Designing an antibody Fv against ribosomal protein bS16

Our target is the bacterial small ribosomal subunit protein bS16, whose residues carry no prefix: MAVRLRLQRFGKPKRPYYRVVAIDQRAKRNGKPIEILGQYDPIAQDNKLNVNLERVNYWLGTGAKASDTVAELVKKAQTK

We start from this Fv, its heavy (H:) and light (L:) chains each numbered sequentially: VH: QITLKESGPTLVKPTQTLTLTCTVSGFPLNGTNVHWIRQPPGKALEWLGVIRFDGYTRYNAAFMSRLTITKDNSKNQVVLTMNNMDPVDTATYYCARSAIDEDDFDYWGQGTLVTVSS VL: DIQMTQSPSSLSASVGDRVTITCKASQDIYAWLAWYQQKPGKAPKLLIYDADTRFTGVPDRFSGSGYGTDFTFTISSLQPEDIATYFCQQGDGKPYTFGQGTKLEIK

Predicted starting complex, target first:
């Protein structure tokens, strides 16, 4: 099983809001995640990303691939 | 209501620089990705590039040497600049949006025909 | 680049007919395929994403199926307002690429 880390949209078209998930590579974008890792609110004033970095690092250590967006968000969170 | 609208010149001479502006309404630019896509007359659509919610850009390699996409979140504007225009660049140019980490285009502008000729 | 080959190029059908259009990717794109409708002089409208999921407000007569490289778009009962060009688009790899389109007419 190949695992991806990516965002799933939960907001409305006018108010974007996302979950950070671990999900099977073969699953559709709205498929059931293996694990919900956190939330991302791109338009919040601050604290946009709320993610469990320990669980993110666990999945990356197993060989999971992050989307470009999740990879950048996690990298930014780790260097602050 | 979600809208996108392209504006700019409809006629450009060869070698000139094209600048198009996409004005958006009904959604925040800092939470959405905006793409530029063109359609030459009678041909398939061509993806040109994207400016992401966070300001990072990605371009189609075929155009990246002469293509720049910028935005101003407060003005709700996304700007395409394409240098060294040629008659083969004659096309209808669209801006379109996608959600973050999604790869299809749920809302499109009406498009603007840009003709490149002497 | 991932090539998207669409067939047929054009198609003529009667109101009430079942219409089927196919799209083939040059490599595995999983389910990352969308279908669009474009009427003359208008922008494309998204109909189907994830190969088989209807976008908001899209009538039930439009459907999609497929996985991997071979995808099908179906109109179960053609209506007069469905005259348009239809294309697929892959979203698996950049640059995103489109089929050349199928022009659908009423005979």
């Amino acid at each position: 099983m190949a695992v991806r880390l990516r965002l799933q949209r939960f907001g409305k078209p006018k108010r974007p809001y996302y979950r950070v998930v671990a999900i099977d590579q073969r699953a559709k974008r709205n498929g059931k995640p293996i694990e919900i890792l956190g939330q991302y609110d791109p338009i919040a004033q601050d604290n946009k990303l709320n993610v469990n970095l320990e669980r993110v690092n666990y999945w990356l250590g197993t060989g999971a691939k992050a989307s470009d967006t999740v990879a950048e968000l996690v990298k930014k969170a780790q260097t602050k | 209501q979600i809208t996108l609208k392209e504006s700019g010149p409809t006629l450009v001479k060869p070698t000139q620089t094209l600048t198009l502006t996409c004005t958006v309404s009904g959604f925040p630019l800092n939470g959405t990705n905006v793409h530029w896509i063109r359609q030459p007359p009678g041909k398939a659509l061509e993806w040109l590039g994207v400016i992401r919610f966070d300001g990072y850009t990605r371009y189609n390699a075929a155009f990246m040497s002469r293509l720049t996409i910028t935005k101003d979140n407060s003005k709700n504007q996304v700007v395409l600049t394409m240098n060294n225009m040629d008659p083969v660049d004659t096309a209808t140019y669209y801006c379109a949006r996608s959600a973050i980490d999604e790869d299809d285009f749920d809302y499109w502008g009406q498009g603007t025909l840009v003709t490149v000729s002497s | 680049d991932i090539q998207m080959t669409q067939s047929p190029s054009s198609l003529s059908a009667s109101v009430g007919d079942r219409v089927t259009i196919t799209c083939k990717a040059s490599q595995d794109i999983y389910a990352w395929l969308a279908w669009y409708q474009q009427k003359p002089g208008k922008a494309p409208k998204l109909l189907i994403y994830d190969a088989d999921t209807r976008f908001t407000g899209v009538p039930d007569r439009f459907s999609g199926s497929g996985y991997g490289t071979d995808f099908t778009f179906t109109i179960s009962s053609l209506q007069p307002e469905d005259i348009a060009t239809y294309f697929c688009q892959q979203g698996d790899g950049k640059p995103y690429t489109f089929g050349q389109g199928t022009k659908l007419e009423i005979k």

All the structures and effects described here are computed predictions, not measurements, and real binding may differ.

1. We begin with H:Phe53Tyr + L:Ala31Leu + L:Trp32Glu. H:Phe53, in CDR-H2, rests against Tyr40 and Thr69. In CDR-L1, L:Ala31 has no steady partner, and L:Trp32 leans on Arg29. Following these swaps, the target is predicted to be bound better, so this variant becomes our best so far, the incumbent. The tyrosine keeps the ring's contacts, reaches Pro42 and hydrogen-bonds to Tyr40. The leucine meets Ala27 and Lys28, while the glutamate only grazes Arg4 and Arg6. The added hydroxyl and nonpolar surface may outweigh a lost salt bridge from H:Asp106 to Arg9, but we cannot credit any single swap.

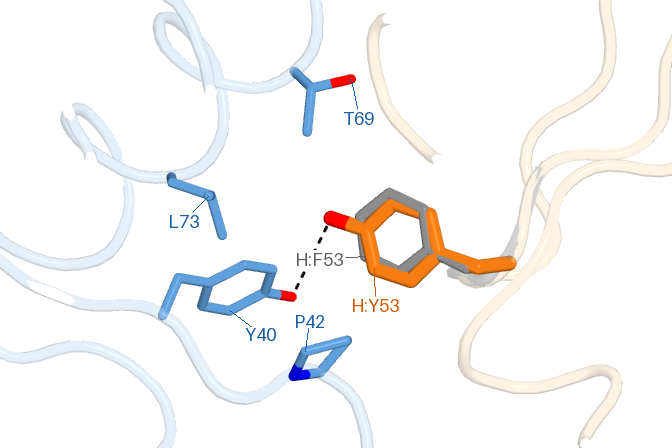
H:Phe53Tyr, with the old side chain gray, the new one orange, and the target's Tyr40, Pro42, Thr69 and Leu73 blue. Throughout, dashed lines are the polar contacts of just the one model drawn; the description keeps to bonds found in a majority of the models.

2. Next comes H:Gly31Ala + H:Arg58Lys. The glycine, in CDR-H1, just brushes Pro16, Tyr18, Pro42 and Ile43, and the arginine, in CDR-H2, hardly reaches Asp68. This variant is thought to leave the binder about as able to bind the target, and the incumbent stays. The alanine only skims Ile43, and the lysine has no lasting contact. A methyl group probably adds too little, and the arginine had little to lose.

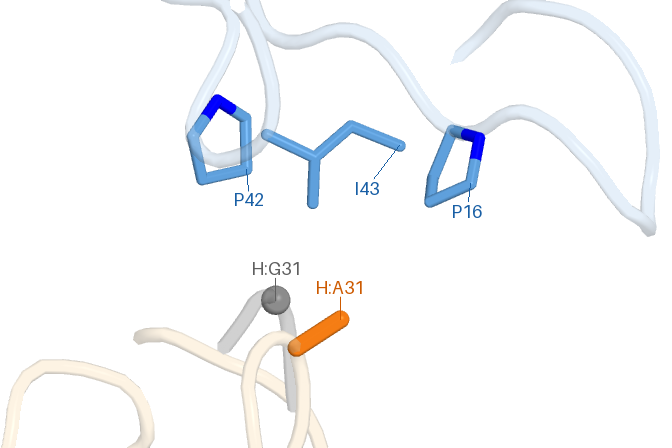
H:Gly31Ala beside the target's Pro16, Pro42 and Ile43.

3. Now take H:Arg52Glu + H:Tyr53Met, both in CDR-H2. H:Arg52 lightly touches Asp68, Thr69 and Glu72, while H:Tyr53 hydrogen-bonds to Tyr40 and lies against Pro42 and Thr69. With these swaps, the modelled complex is less stable, and we keep neither. The methionine retains contact with Tyr40 alone, without the hydrogen bond, and the glutamate merely brushes Thr69. A flexible chain may be a poor substitute for the ring, and an acid may sit badly beside this acidic stretch of helix.

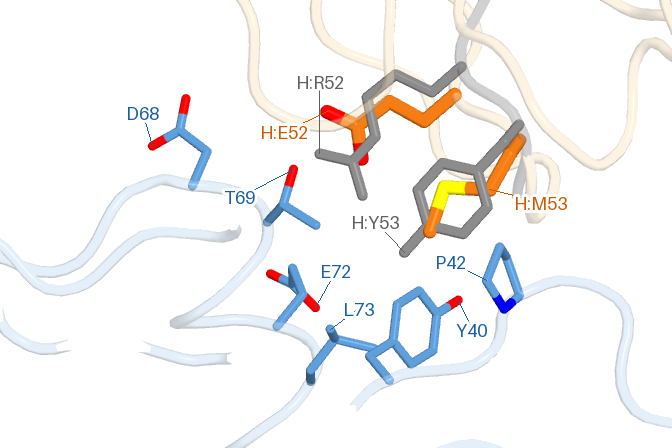
H:Arg52Glu + H:Tyr53Met among the target's Tyr40, Pro42, Asp68, Thr69 and Glu72.

4. We turn to H:Asp101Asn + L:Tyr30Glu. H:Asp101, in CDR-H3, hydrogen-bonds to Ser67, Thr69 and the backbone of Leu7, and its own backbone bonds to Arg6. L:Tyr30, in CDR-L1, lies against Gln25 and hydrogen-bonds to it. The pair makes predicted binding far weaker and is dropped. The variant cannot be placed reliably on the target, so we have no new contacts to read. Asparagine replaces an accepting oxygen with a donor and removes the charge, which could upset that network, but losing the tyrosine may matter too.

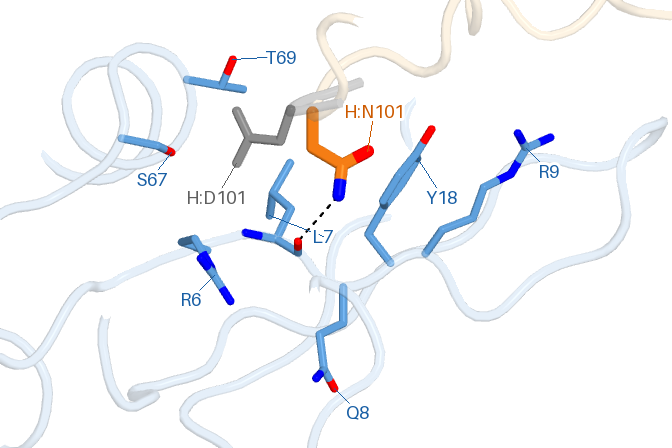
H:Asp101Asn with target residues including Arg6, Leu7, Ser67 and Thr69.

5. Consider H:Tyr53Gly + L:Tyr49Leu. The first tyrosine sits against Tyr40, Pro42 and Thr69; the second, a framework residue, rests on Arg29. Following these swaps, the target is expected to be bound worse than by the incumbent, which stays. The leucine still meets Arg29, but the glycine holds on to nothing. Removing the H:Tyr53 side chain therefore looks the likelier cause.

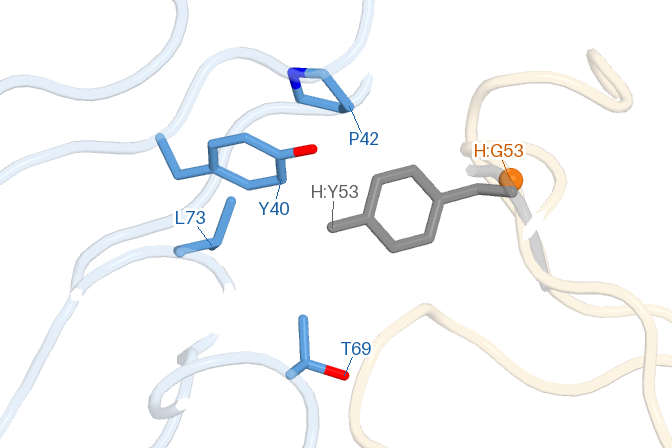
H:Tyr53Gly with the target's Tyr40, Pro42, Thr69 and Leu73.

6. Here we have H:Gly31Leu + H:Tyr56Lys. The glycine skims the patch around Pro42, and H:Tyr56, in CDR-H2, leans on Glu72. The variant is predicted to leave the binder better able to bind, and it becomes the incumbent. The leucine settles against Pro16, Pro42 and Ile43, while the lysine lands near the similarly charged Lys76. Elsewhere, L:Glu32 gains a salt bridge to Arg6. Leucine plausibly covers a nonpolar patch that alanine was too short for, although its effect is not isolated.

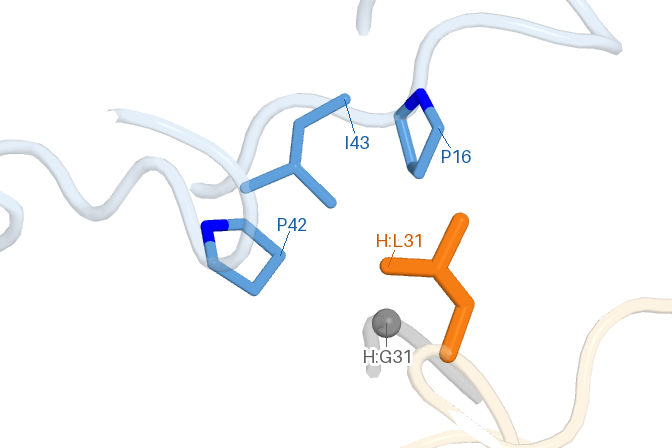
H:Gly31Leu beside the target's Pro16, Pro42 and Ile43.

7. In H:Arg52Lys + H:Tyr53Asn, we replace the arginine at the edge of Asp68, Thr69 and Glu72, and the tyrosine on Tyr40 and Thr69. Afterward, the computed complex is far less stable, so neither swap is kept. Neither new residue makes steady contact with the target. Asparagine can form hydrogen bonds, but it presumably lacks the reach and broad face of the ring.

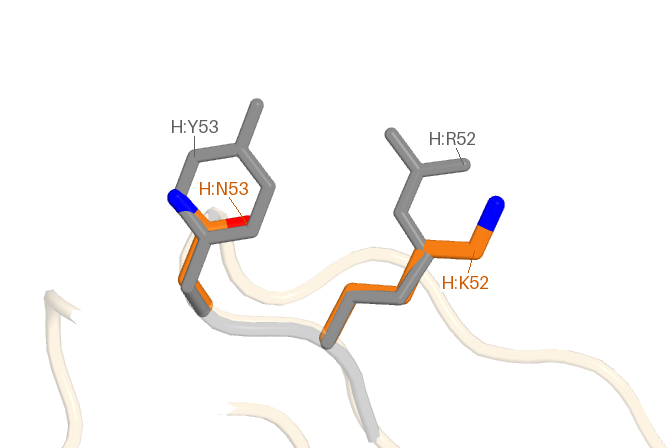
H:Arg52Lys + H:Tyr53Asn, with the old binder laid onto the new pose and no target residue near enough to draw.

8. Next is H:Tyr53Trp + H:Lys56His. The tyrosine hydrogen-bonds to Tyr40 and touches Thr69, and the lysine lies near Lys76. These swaps make essentially no difference to predicted binding, and the incumbent stays. Tryptophan reproduces the tyrosine's contacts, hydrogen bond included. The histidine only grazes Lys76, which now pairs with H:Asp54. This suggests that another aromatic ring with a polar group can serve at H:53.

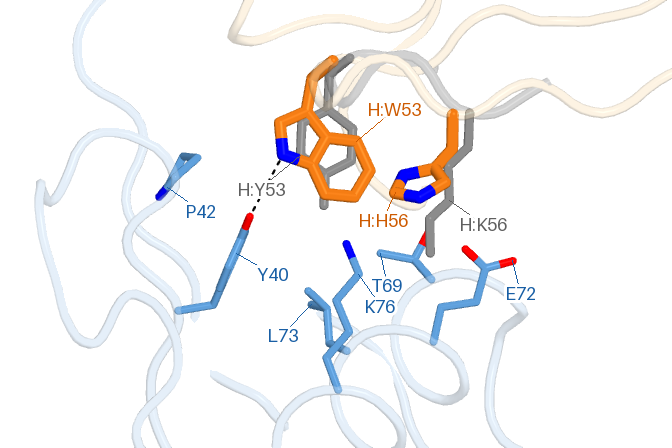
H:Tyr53Trp + H:Lys56His with target residues including Tyr40, Thr69, Glu72 and Lys76.

9. On the light chain, take L:Glu32Asp + L:Asp50Tyr. In the incumbent, L:Glu32 forms salt bridges with Arg4 and Arg6. L:Asp50, in CDR-L2, pairs with the charge of Arg29 and hydrogen-bonds to its backbone. Following the swaps, the target is predicted to be bound worse, and we drop both. The shorter acid keeps Arg4 but loses Arg6. The tyrosine lies against Lys28 and Arg29 without the old polar bonds, and the bridge from L:Asp52 to Lys28 disappears. Extra surface apparently does not repay the lost charge pairing.

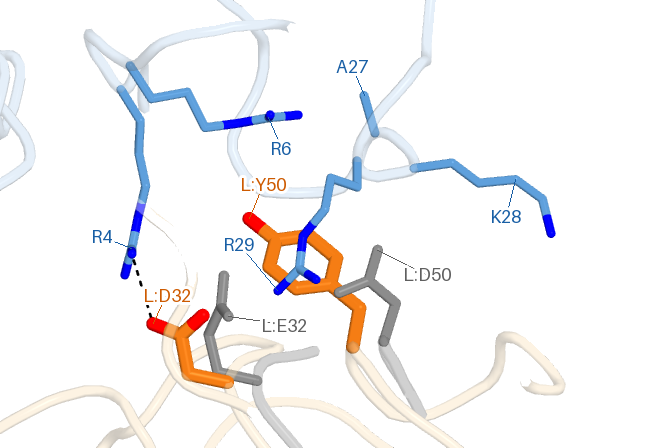
L:Glu32Asp + L:Asp50Tyr with the target's Arg4, Arg6, Ala27, Lys28 and Arg29.

10. Now comes H:Glu102Arg + H:Asp104Arg + L:Asp52Glu. The CDR-H3 acids form salt bridges with Arg29, and L:Asp52, in CDR-L2, pairs with Lys28. This variant is expected to leave the binder far less able to bind, and it is set aside. No dependable bound arrangement emerges. Repulsion between Arg29 and the new arginines is the natural inference, since the light-chain swap preserves its charge.

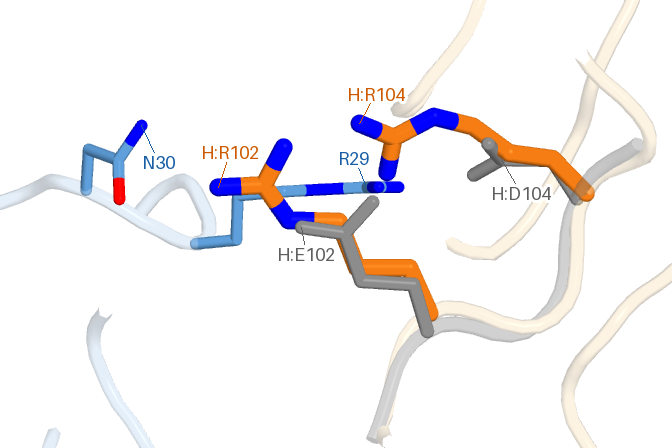
H:Glu102Arg + H:Asp104Arg, laid onto the earlier design's pose, beside the target's Arg29 and Asn30.

11. Consider H:Asp101Ser + L:Tyr30Leu. The aspartate bonds to Ser67, Thr69 and the Leu7 backbone, and the tyrosine rests on Gln25. With these swaps, the modelled complex is much less stable, and the incumbent stays. The leucine still touches Gln25. The serine meets Leu7 and Tyr18 and bonds to Arg6 through its own backbone, but the aspartate's hydrogen bonds are gone. Together with variant 4, this points to the carboxylate, though L:Tyr30 changes both times.

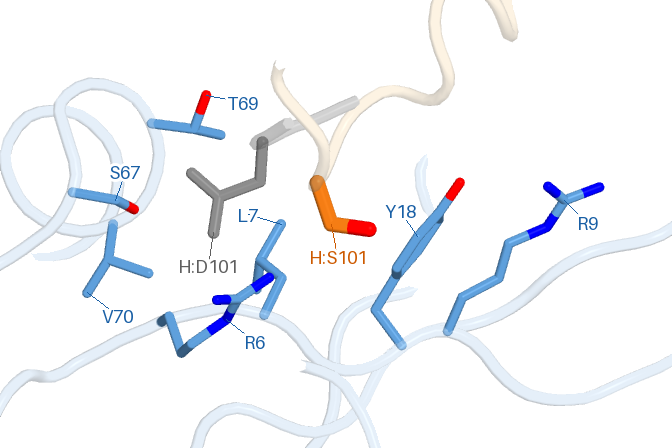
H:Asp101Ser with target residues including Arg6, Leu7, Tyr18, Ser67 and Thr69.

12. We move to H:Tyr53Val + L:Tyr49Arg + L:Thr53Ser. H:Tyr53 engages Tyr40 and Thr69, L:Tyr49 lies along Arg29, and L:Thr53, in CDR-L2, brushes Lys28. The combination makes computed binding far weaker and is not kept. The valine has no steady contact, the arginine puts positive charge beside Arg29, and the serine still just reaches Lys28. The missing ring at H:53 and the repulsion could both contribute, despite a new salt bridge from H:Arg52 to Asp68.

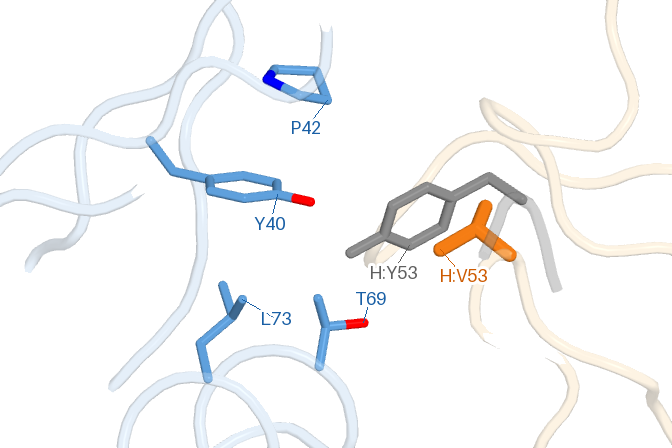
H:Tyr53Val with the target's Tyr40, Pro42, Thr69 and Leu73.

13. Take H:Asn30Thr + L:Asp92Glu + L:Lys94Ser. H:Asn30, in CDR-H1, grazes Ile43. In CDR-L3, L:Asp92 forms salt bridges with Arg4 and Lys65, and L:Lys94 with Asp68. Following these swaps, the target is expected to be bound about as well as by the incumbent, which we retain. The glutamate preserves the aspartate's pairings, while the threonine and serine find no regular partner. The L:Lys94 bridge thus seems dispensable, perhaps because water competes for those charges.

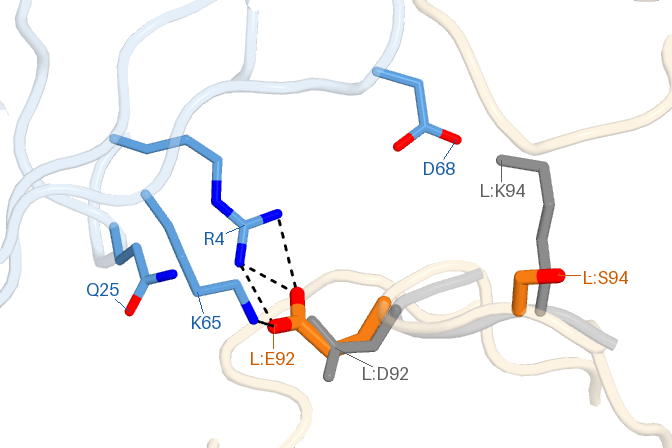
L:Asp92Glu + L:Lys94Ser with the target's Arg4, Gln25, Lys65 and Asp68.

14. Here is H:Arg52Tyr + H:Ala99Lys. The arginine only skims Asp68, Thr69 and Glu72, and the alanine, in CDR-H3, has no steady contact. This variant is predicted to leave the binder better able to bind, and it becomes the incumbent. The tyrosine rests against Asp68 and hydrogen-bonds to it, and the lysine lies against Arg9 despite their like charges. H:Asp54 pairs with Lys76 but also nears Glu72, and H:Asp101 loses its hydrogen bond to Thr69. The firmer hold on Asp68 may explain the gain, but these mixed contacts do not settle it.

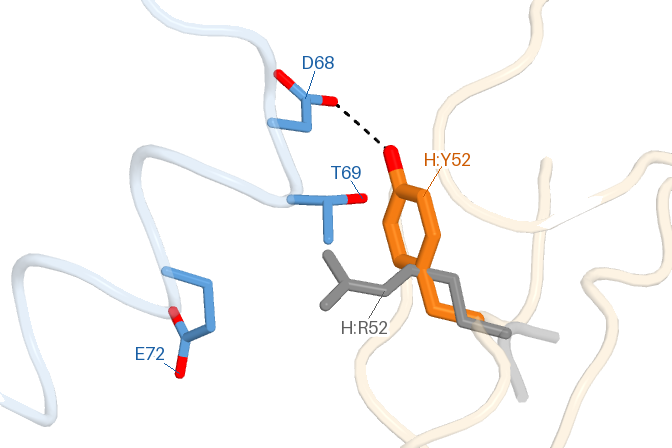
H:Arg52Tyr beside the target's Asp68, Thr69 and Glu72.

15. Now take L:Asp92Glu + L:Gly93Ser, in CDR-L3. The aspartate pairs with Arg4, and the glycine has no regular partner. After these swaps, the modelled complex is about equally stable, so the incumbent stays. The glutamate keeps the salt bridge, and the serine adds no contact. As in variant 13, either acid appears to suit L:92.

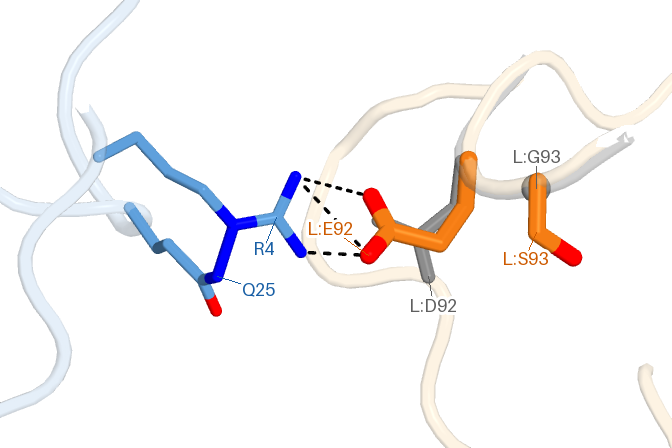
L:Asp92Glu + L:Gly93Ser with the target's Arg4 and Gln25.

The best design overall is variant 14, which is predicted to bind far better than the start and has a confidently modelled interface. It carries H:Gly31Leu + H:Arg52Tyr + H:Phe53Tyr + H:Tyr56Lys + H:Ala99Lys + L:Ala31Leu + L:Trp32Glu.

Its sequence is: VH: QITLKESGPTLVKPTQTLTLTCTVSGFPLNLTNVHWIRQPPGKALEWLGVIYYDGKTRYNAAFMSRLTITKDNSKNQVVLTMNNMDPVDTATYYCARSKIDEDDFDYWGQGTLVTVSS VL: DIQMTQSPSSLSASVGDRVTITCKASQDIYLELAWYQQKPGKAPKLLIYDADTRFTGVPDRFSGSGYGTDFTFTISSLQPEDIATYFCQQGDGKPYTFGQGTKLEIK

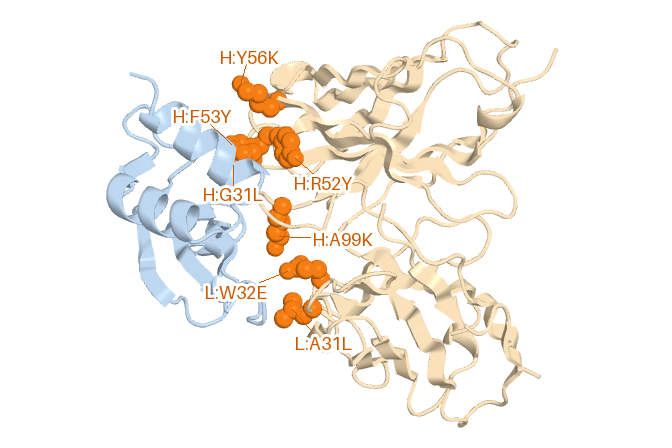
The whole final complex, with the target pale blue, the binder pale orange and the side chains that differ from the start as orange spheres.

So what does this target want? Because the swaps come in groups, each preference is an inference. The predictions favor acids facing its basic surface: H:Glu102, H:Asp104 and L:Asp50 around Arg29, L:Asp52 at Lys28, L:Glu32 reaching Arg6, and either acid at L:92 for Arg4. They also favor aspartate at H:101, bonding to Ser67 and the backbone of Leu7.

Alongside those charges, they favor an aromatic that can hydrogen-bond to Tyr40 at H:53, either tyrosine or tryptophan. The improved designs also place a tyrosine at H:52 against Asp68, a leucine at H:31 over Pro16, Pro42 and Ile43, and a leucine at L:31 against Ala27 and Lys28.

The predictions argue against nonaromatic residues at H:53, neutral stand-ins for H:Asp101, and removing acids or adding positive charge around Arg29. That last warning is local, since lysines near Arg9 and Lys76 both appear in variants with better predicted binding.